# Mutations in a minibinder against a DUF2203 domain-containing protein

The target was a DUF2203 domain-containing protein from a Gammaproteobacteria bacterium.

Target sequence: MNTRSEPLNHTVIHIGAESRYFTLAEAQALLPVLRKISRESQRLLAPVQDDLSHAIPGSREHAVLQQEYARLVQAWKQKMERLGVETRSLWNVDLHTGDGCLCWRFPEHSILYWHAADEDCSNRRPLQQVIEEHDPDWVGI

Starting binder sequence: NSYTLVVSEKAVTEEEVKEAPKEKFEGIDEKIIQVILDLMAVEDPEKLKLKKSKDLSKLTVYGYEKDEDGKEVPRKETIDVKKN

Computed backbone of the complex, before any changes:
Amino acid sequence: MNTRSEPLNHTVIHIGAESRYFTLAEAQALLPVLRKISRESQRLLAPVQDDLSHAIPGSREHAVLQQEYARLVQAWKQKMERLGVETRSLWNVDLHTGDGCLCWRFPEHSILYWHAADEDCSNRRPLQQVIEEHDPDWVGI
Amino acid sequence: NSYTLVVSEKAVTEEEVKEAPKEKFEGIDEKIIQVILDLMAVEDPEKLKLKKSKDLSKLTVYGYEKDEDGKEVPRKETIDVKKN
């Protein structure tokens, strides 16, 4: 079979493995799927967020919308977890490398950040700096 | 049970989706089914069509995807399944 638009990406997904460590190459290869699922989740969340901005705080309508918002956020987190990545907040994704995490925030087009195991995405560092300083084993083949 | 899935998007026409097999998801691990639903952006497997190889090592999934304008576009994914 011939692929006309040359979708160059074959995506590898590991299911059911315990703690999984990623190389940079593996994380970048998963990214199109992470982006696609996150874009669909954002499409579902946007109207709920809009409706919440117009609902009166404390009203039953506001409470129902808050519950729907929470459900959609939880659904997104579960989808990310099924792909072997971790989330602690909406749109922020950690891909474990063993000594820390590659850090991706939807809708970024590439993985350009990393943070140490005892930190989170709020303290993420430019990936190139980490590579230059530590020459980590998860960058190479 | 753990698995490695290799997922590839393939070109497909509306006619191919209409004529695709609609085999049952029976025999496929629920974790794999859930990833398929996530990939195809549906909650109901009845919205998809499926072709299974005899040993379940290759799955072909057909369905539709909404573009940015909300238009339904045919979609096909092949999934190579390796049990670890």

All structures, and all gains, losses and neutral effects described here, were computed rather than measured.

## The binder's first strand and other contact sites

The mutant V7F/K76P was far less likely to bind than the starting design, by the model. V7, in the binder's first strand, had formed a backbone hydrogen bond with target T11, while K76, in the fourth strand, had no lasting contact. The mutant could not be placed reliably. A bulky ring may have disturbed the strand pairing, or proline may have distorted the binder's own sheet.

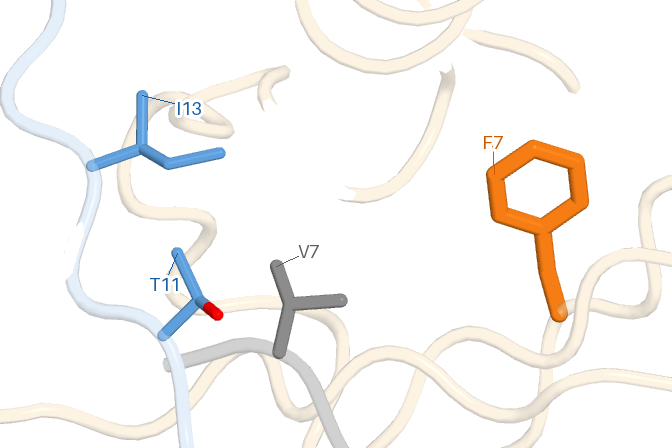
V7F overlaid on the earlier pose near target T11 and I13, with the old side chain gray, the new one orange and target residues blue. Each close-up shows one of several predicted models, with close polar atoms joined by dashes; some don't hold up in repeat predictions, and the text doesn't count them.

S2H with V7L also ranked far lower than the starting design. Binder S2, in the N-terminal loop, had rested against target G16, and no dependable complex emerged. Both mutants that enlarged V7 fared badly, suggesting limited room there, although neither isolated that change.

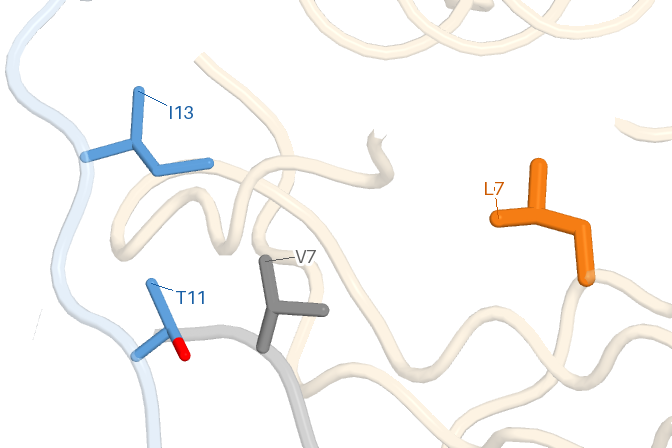
V7L overlaid on the earlier pose, with target T11 and I13.

Combining I32F, A41R and R75E was predicted to be severely damaging. In the binder, I32 of the second helix had grazed target I15, loop residue A41 had lain against target E40, and R75 of the fourth strand had sat by target K36. The new charges looked complementary to E40 and K36, yet the binding mode became uncertain, for reasons the contacts did not reveal.

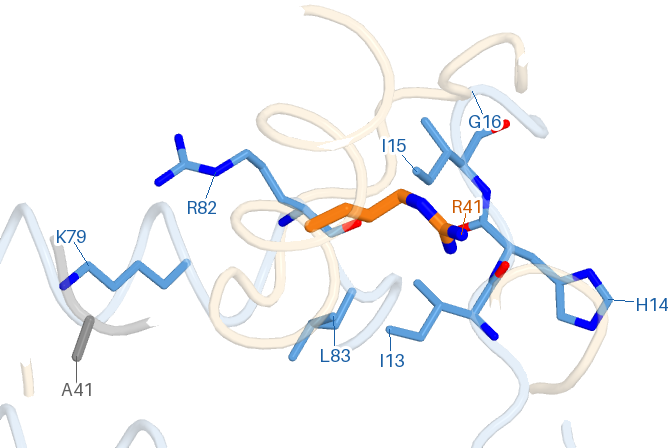
A41R overlaid on the earlier pose, with target residues including I15, K79 and R82.

E9R, K66L and K76E together were expected to hurt greatly. R9, in the first strand, gained a backbone hydrogen bond with target N9, but the binder shifted. Its third strand lost the contact between K66 and target R43, R75 left target K36, and E76 stayed off the interface. The added bond apparently did not offset the rearrangement.

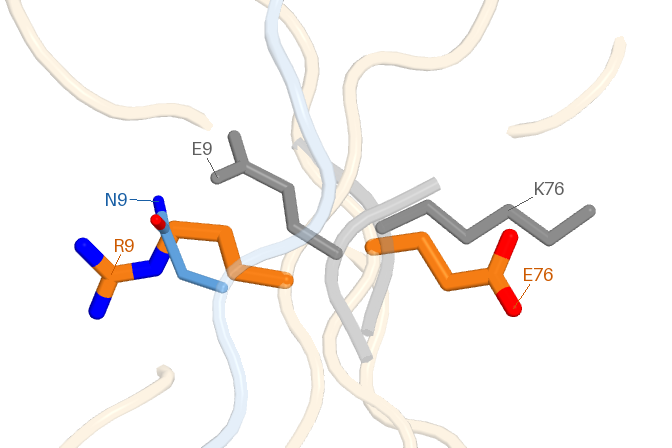
E9R and K76E with target N9, the old binder overlaid on the new pose.

The mutant V6T/E9M/I79V ranked higher and became the best design so far. T6, in the first strand, still lay against target H10, M9 only brushed target K36, and V79, in the fourth strand, made no stable contact. Elsewhere, binder S8 settled against H10, and binder L39 lost touch with target I13 but gained a backbone hydrogen bond to K36. Binder R75 moved away from K36, which may have eased repulsion between like charges. No single mutation could be credited.

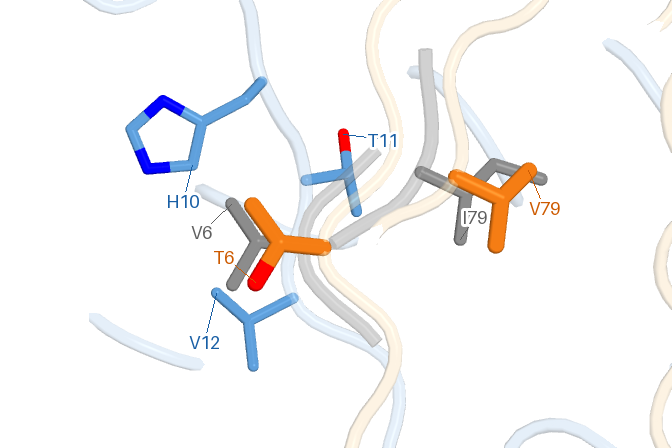
V6T and I79V, with target H10, T11 and V12.

## The second helix and the neighboring strand

L5Q, V35A and L39M were jointly predicted to diminish binding sharply relative to the best design so far. L5, in the first strand, had paired with the backbone of target I13 and leaned on target I15. In the second helix, V35 had skirted both isoleucines and L39 had contacted target V33. No reliable complex formed, perhaps because a polar glutamine and a small alanine covered this hydrophobic surface poorly.

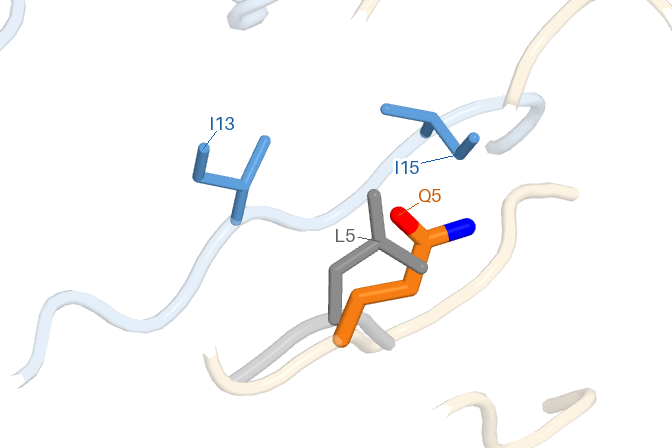
L5Q overlaid on the earlier pose, with target I13 and I15.

With T4S, D38R and L39R, the binder was much less likely to bind, by the model. Strand residue T4 had hydrogen-bonded to target H14, and helix residue D38 had lain against target K79 while forming a salt bridge with target R82. The mutant's position was unresolved. Its new arginines plausibly brought positive charge to a basic patch and to the nonpolar V33 site.

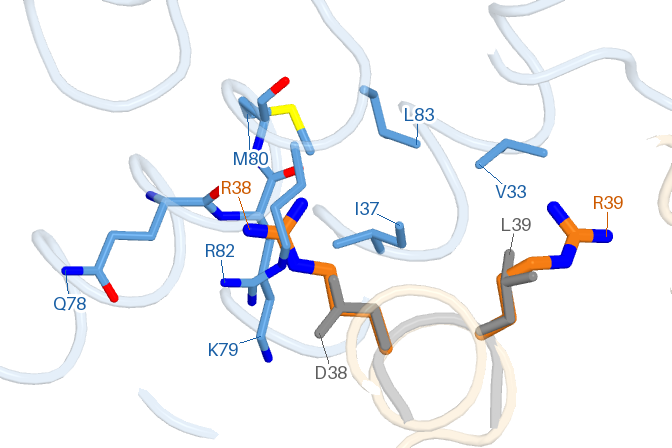
D38R and L39R overlaid on the earlier pose, with target residues including V33, K79 and R82.

Y3I with I32L ranked far lower. Binder Y3, in the first strand, and I32, in the second helix, had both pressed against target I15, with Y3 also bonding to its backbone. The model found no convincing arrangement. Since both replacements were hydrophobic, shape may have mattered here as well as greasiness.

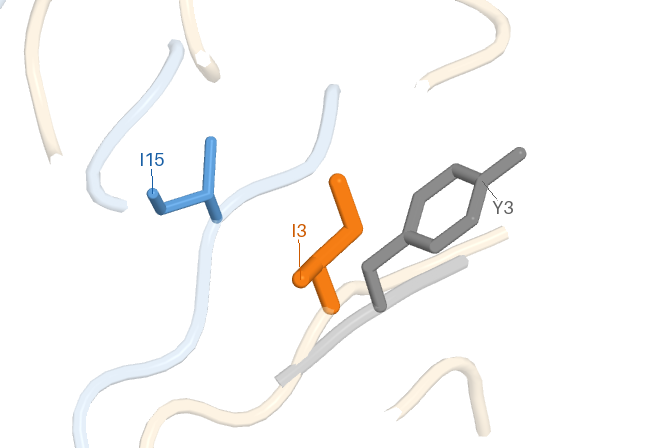
Y3I beside target I15.

The Y3K/A41L mutant was likewise expected to hurt badly. It had no trustworthy pose. Lysine removed the aromatic ring that had covered target I15, and leucine added bulk where binder A41 had met target E40, so either could have been responsible.

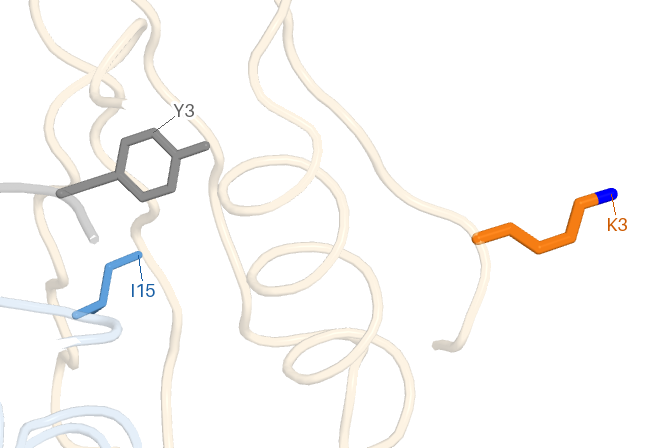
Y3K overlaid on the earlier pose, with target I15.

## The paired strands and the charged contacts

T4N, L5Y and T6D, all in the first strand, were predicted to be tolerated, ranking about level with the best design so far. N4 kept the hydrogen bond to target H14, Y5 preserved the contacts with target I13 and I15, and D6 added a hydrogen bond to target H10. Backbone pairing extended to target H10 and L8, although binder Y3 lost its side-chain contact with I15. The strand thus seemed to accept other side chains while its pairing held. The mutations were not carried forward.

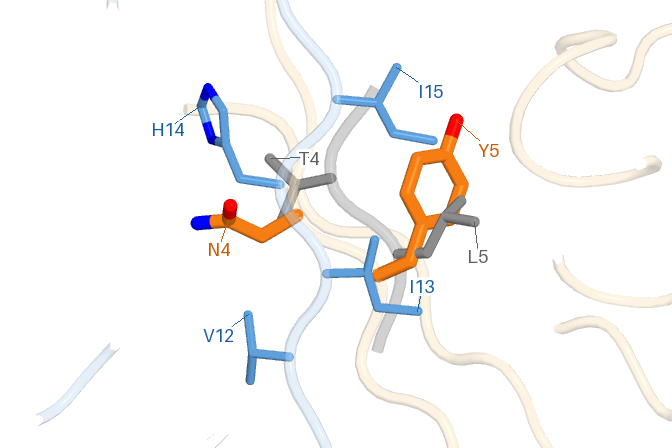
L5Y and T4N, with target V12, I13, H14 and I15.

Reverting T6 to valine (T6V) alongside E77K was predicted to diminish binding greatly. V6 still lay against target H10, but the charge reversal in the fourth strand removed a salt bridge between binder E77 and target K36. Binder S8, L39 and A41 also lost contacts. The broken bridge was a plausible cause, though the reversion may have contributed.

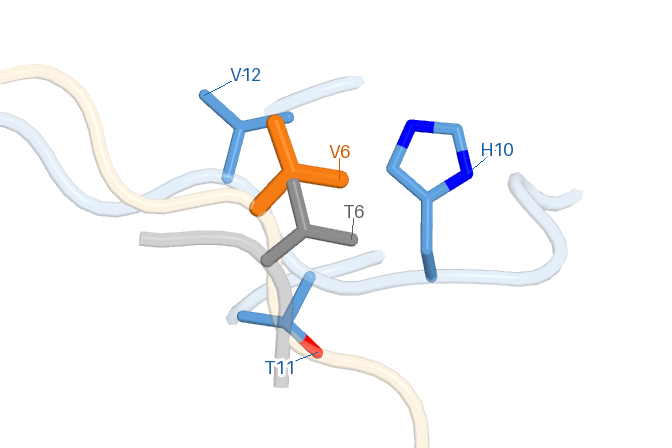
T6V, with target H10, T11 and V12.

D38N with E65K ranked far lower. Binder D38 had formed a salt bridge with target R82, and E65, in the third strand, another with target K36. With one acid neutralized and the other made basic, the binder had no well-defined position, consistent with a need for negative charge opposite these helical target residues.

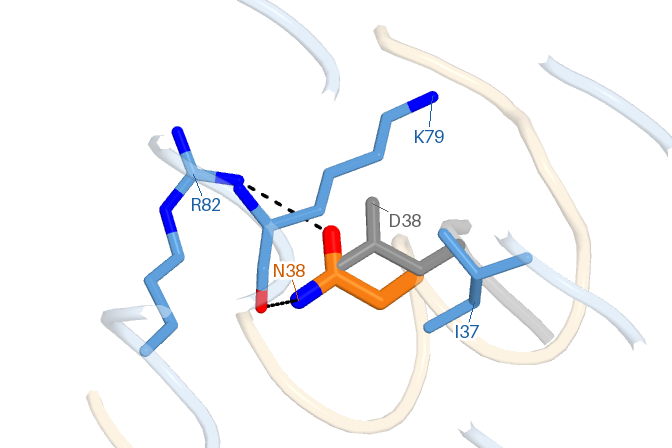
D38N, with target I37, K79 and R82.

## Along the second helix

The model rated K31I/L39W much less likely to bind. Helix residue K31 had only skimmed target I15 and G16, whereas L39 had nestled against target V33. The complex could not be modelled with confidence, possibly because tryptophan was too large for the leucine site.

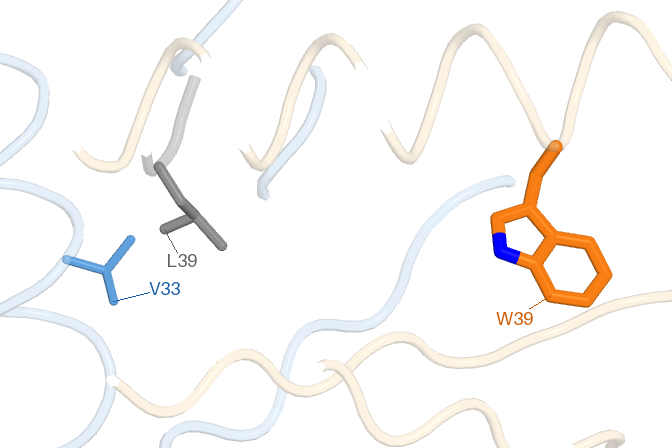
L39W overlaid on the earlier pose, with target V33.

S8L, I32D and L39R together were predicted to be highly damaging. Binder S8 had contacted target H10, while I32 and L39 had made nonpolar contacts with target I15 and V33, respectively. No credible pose remained. Burying charged groups is costly, which may explain the result, although the larger residue at strand position 8 could also have interfered.

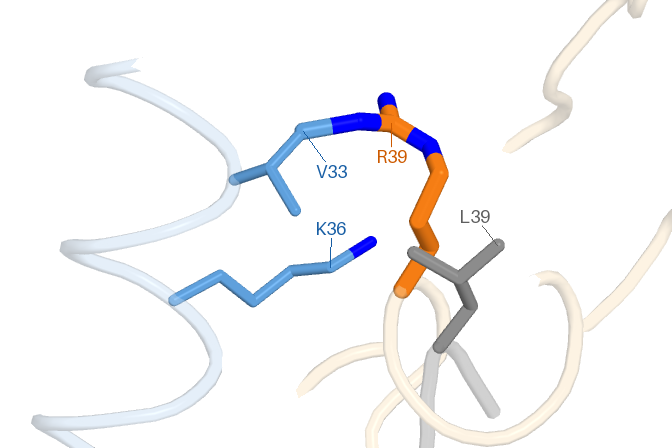
L39R, with target V33 and K36.

The mutant T6N/M9W/K31F ranked lower, though less drastically. W9 bonded to the backbone of target N9 and spread across target H10, T11, P32 and V33, while F31 reached target I15 and R82. N6, however, lost the contact with H10. More extensive contact did not yield a better prediction, and the cause remained unclear.

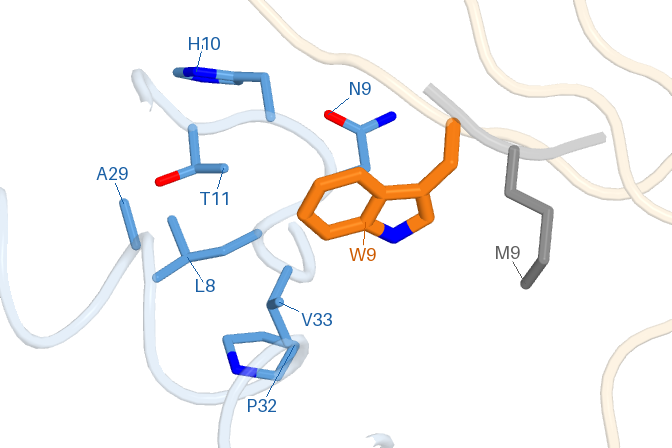
M9W, with target residues including N9, H10, T11, P32 and V33.

N1H, D38N and L39M were expected to hurt substantially. H1, at the binder's N-terminus, remained peripheral, and M39 kept leucine's contacts with target V33 and K36. N38 lay against target I37 and K79 but lost the salt bridge to target R82. That loss was the likeliest explanation, and a new bridge from binder E43 to K79 apparently did not compensate.

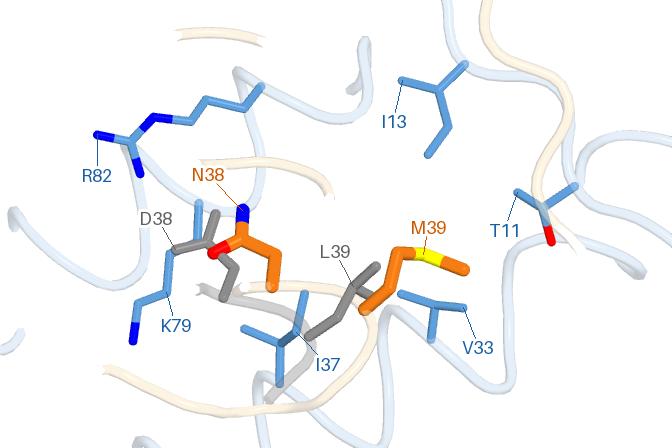
L39M and D38N, with target residues including V33, I37, K79 and R82.

Introducing N1Q, D38Y and E65R was predicted to diminish binding steeply. Binder N1 had scarcely met the target, but the other mutations removed the acids paired with target R82 and K36. The placement became unreliable, again suggesting that these charge pairs mattered.

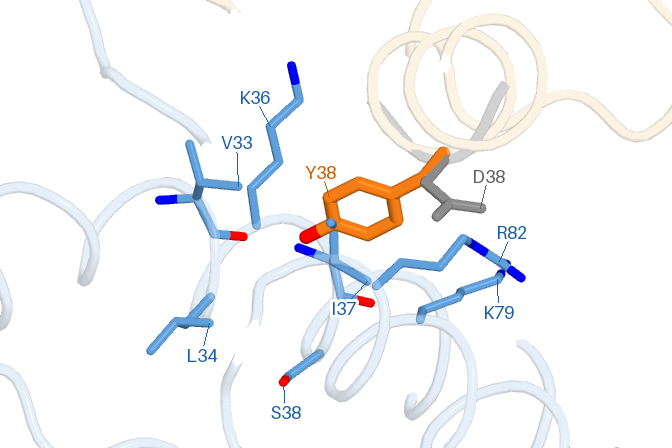
D38Y overlaid on the earlier pose, with target residues including K36, I37, K79 and R82.

## Around target I15

K31R with E65D was predicted to be advantageous, and this mutant became the best design so far. R31 lay against target I15, which lysine had only grazed, and the shorter D65 retained the salt bridge with target K36. Along the binder's strand, V7 and S8 gained hydrogen bonds to the backbone of target H10, and M9 reached target P7. Both mutations preserved charge and may have refined the fit, but their effects were not separated.

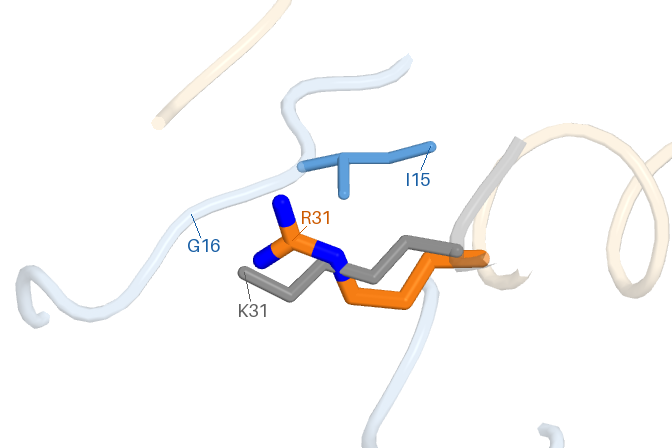
K31R, with target I15 and G16.

N1V, Y3R and L5M ranked far below that design. Binder N1 had been marginal, whereas Y3 and L5 had paired with the backbones of target I15 and I13 and together covered the I15 side chain. No dependable complex was obtained. Every mutant that replaced Y3 had fared badly, suggesting a role for its ring, though each carried other mutations.

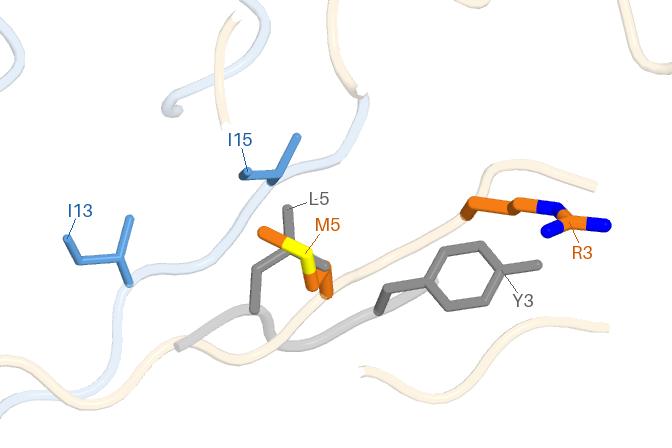
L5M and Y3R overlaid on the earlier pose, with target I13 and I15.

## What the predictions favor

The best design overall carried V6T, E9M, K31R, E65D and I79V, ranked above the starting design and had a confidently predicted interface.

Final binder sequence: NSYTLTVSMKAVTEEEVKEAPKEKFEGIDERIIQVILDLMAVEDPEKLKLKKSKDLSKLTVYGYDKDEDGKEVPRKETVDVKKN

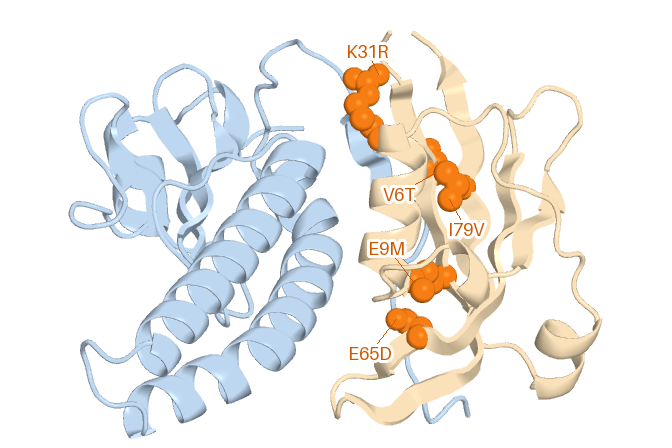
The final complex, with the target pale blue, the binder pale orange and side chains that differ from the start as orange spheres.

The predictions favored a binder strand paired with the target's H10–I15 strand through the backbones of positions 3, 5 and 7. They favored tyrosine at binder position 3 and leucine or tyrosine at 5 against target I15, a hydrogen-bonding side chain at 4 for target H14, threonine or aspartate at 6 beside target H10, and a compact valine at 7. On the binder's helix, the preferred design placed arginine at 31 against I15, kept isoleucine at 32, and used leucine at 39 against target V33 and I37.

The target's basic residues appeared to want acidic partners, with binder D38 opposite R82 and an acid at 65, and possibly 77, opposite K36. Because mutations were always combined, these preferences remain inferences. The predictions argued against removing those acids, replacing Y3, enlarging V7, or putting charge or much greater bulk at binder positions 32 and 39.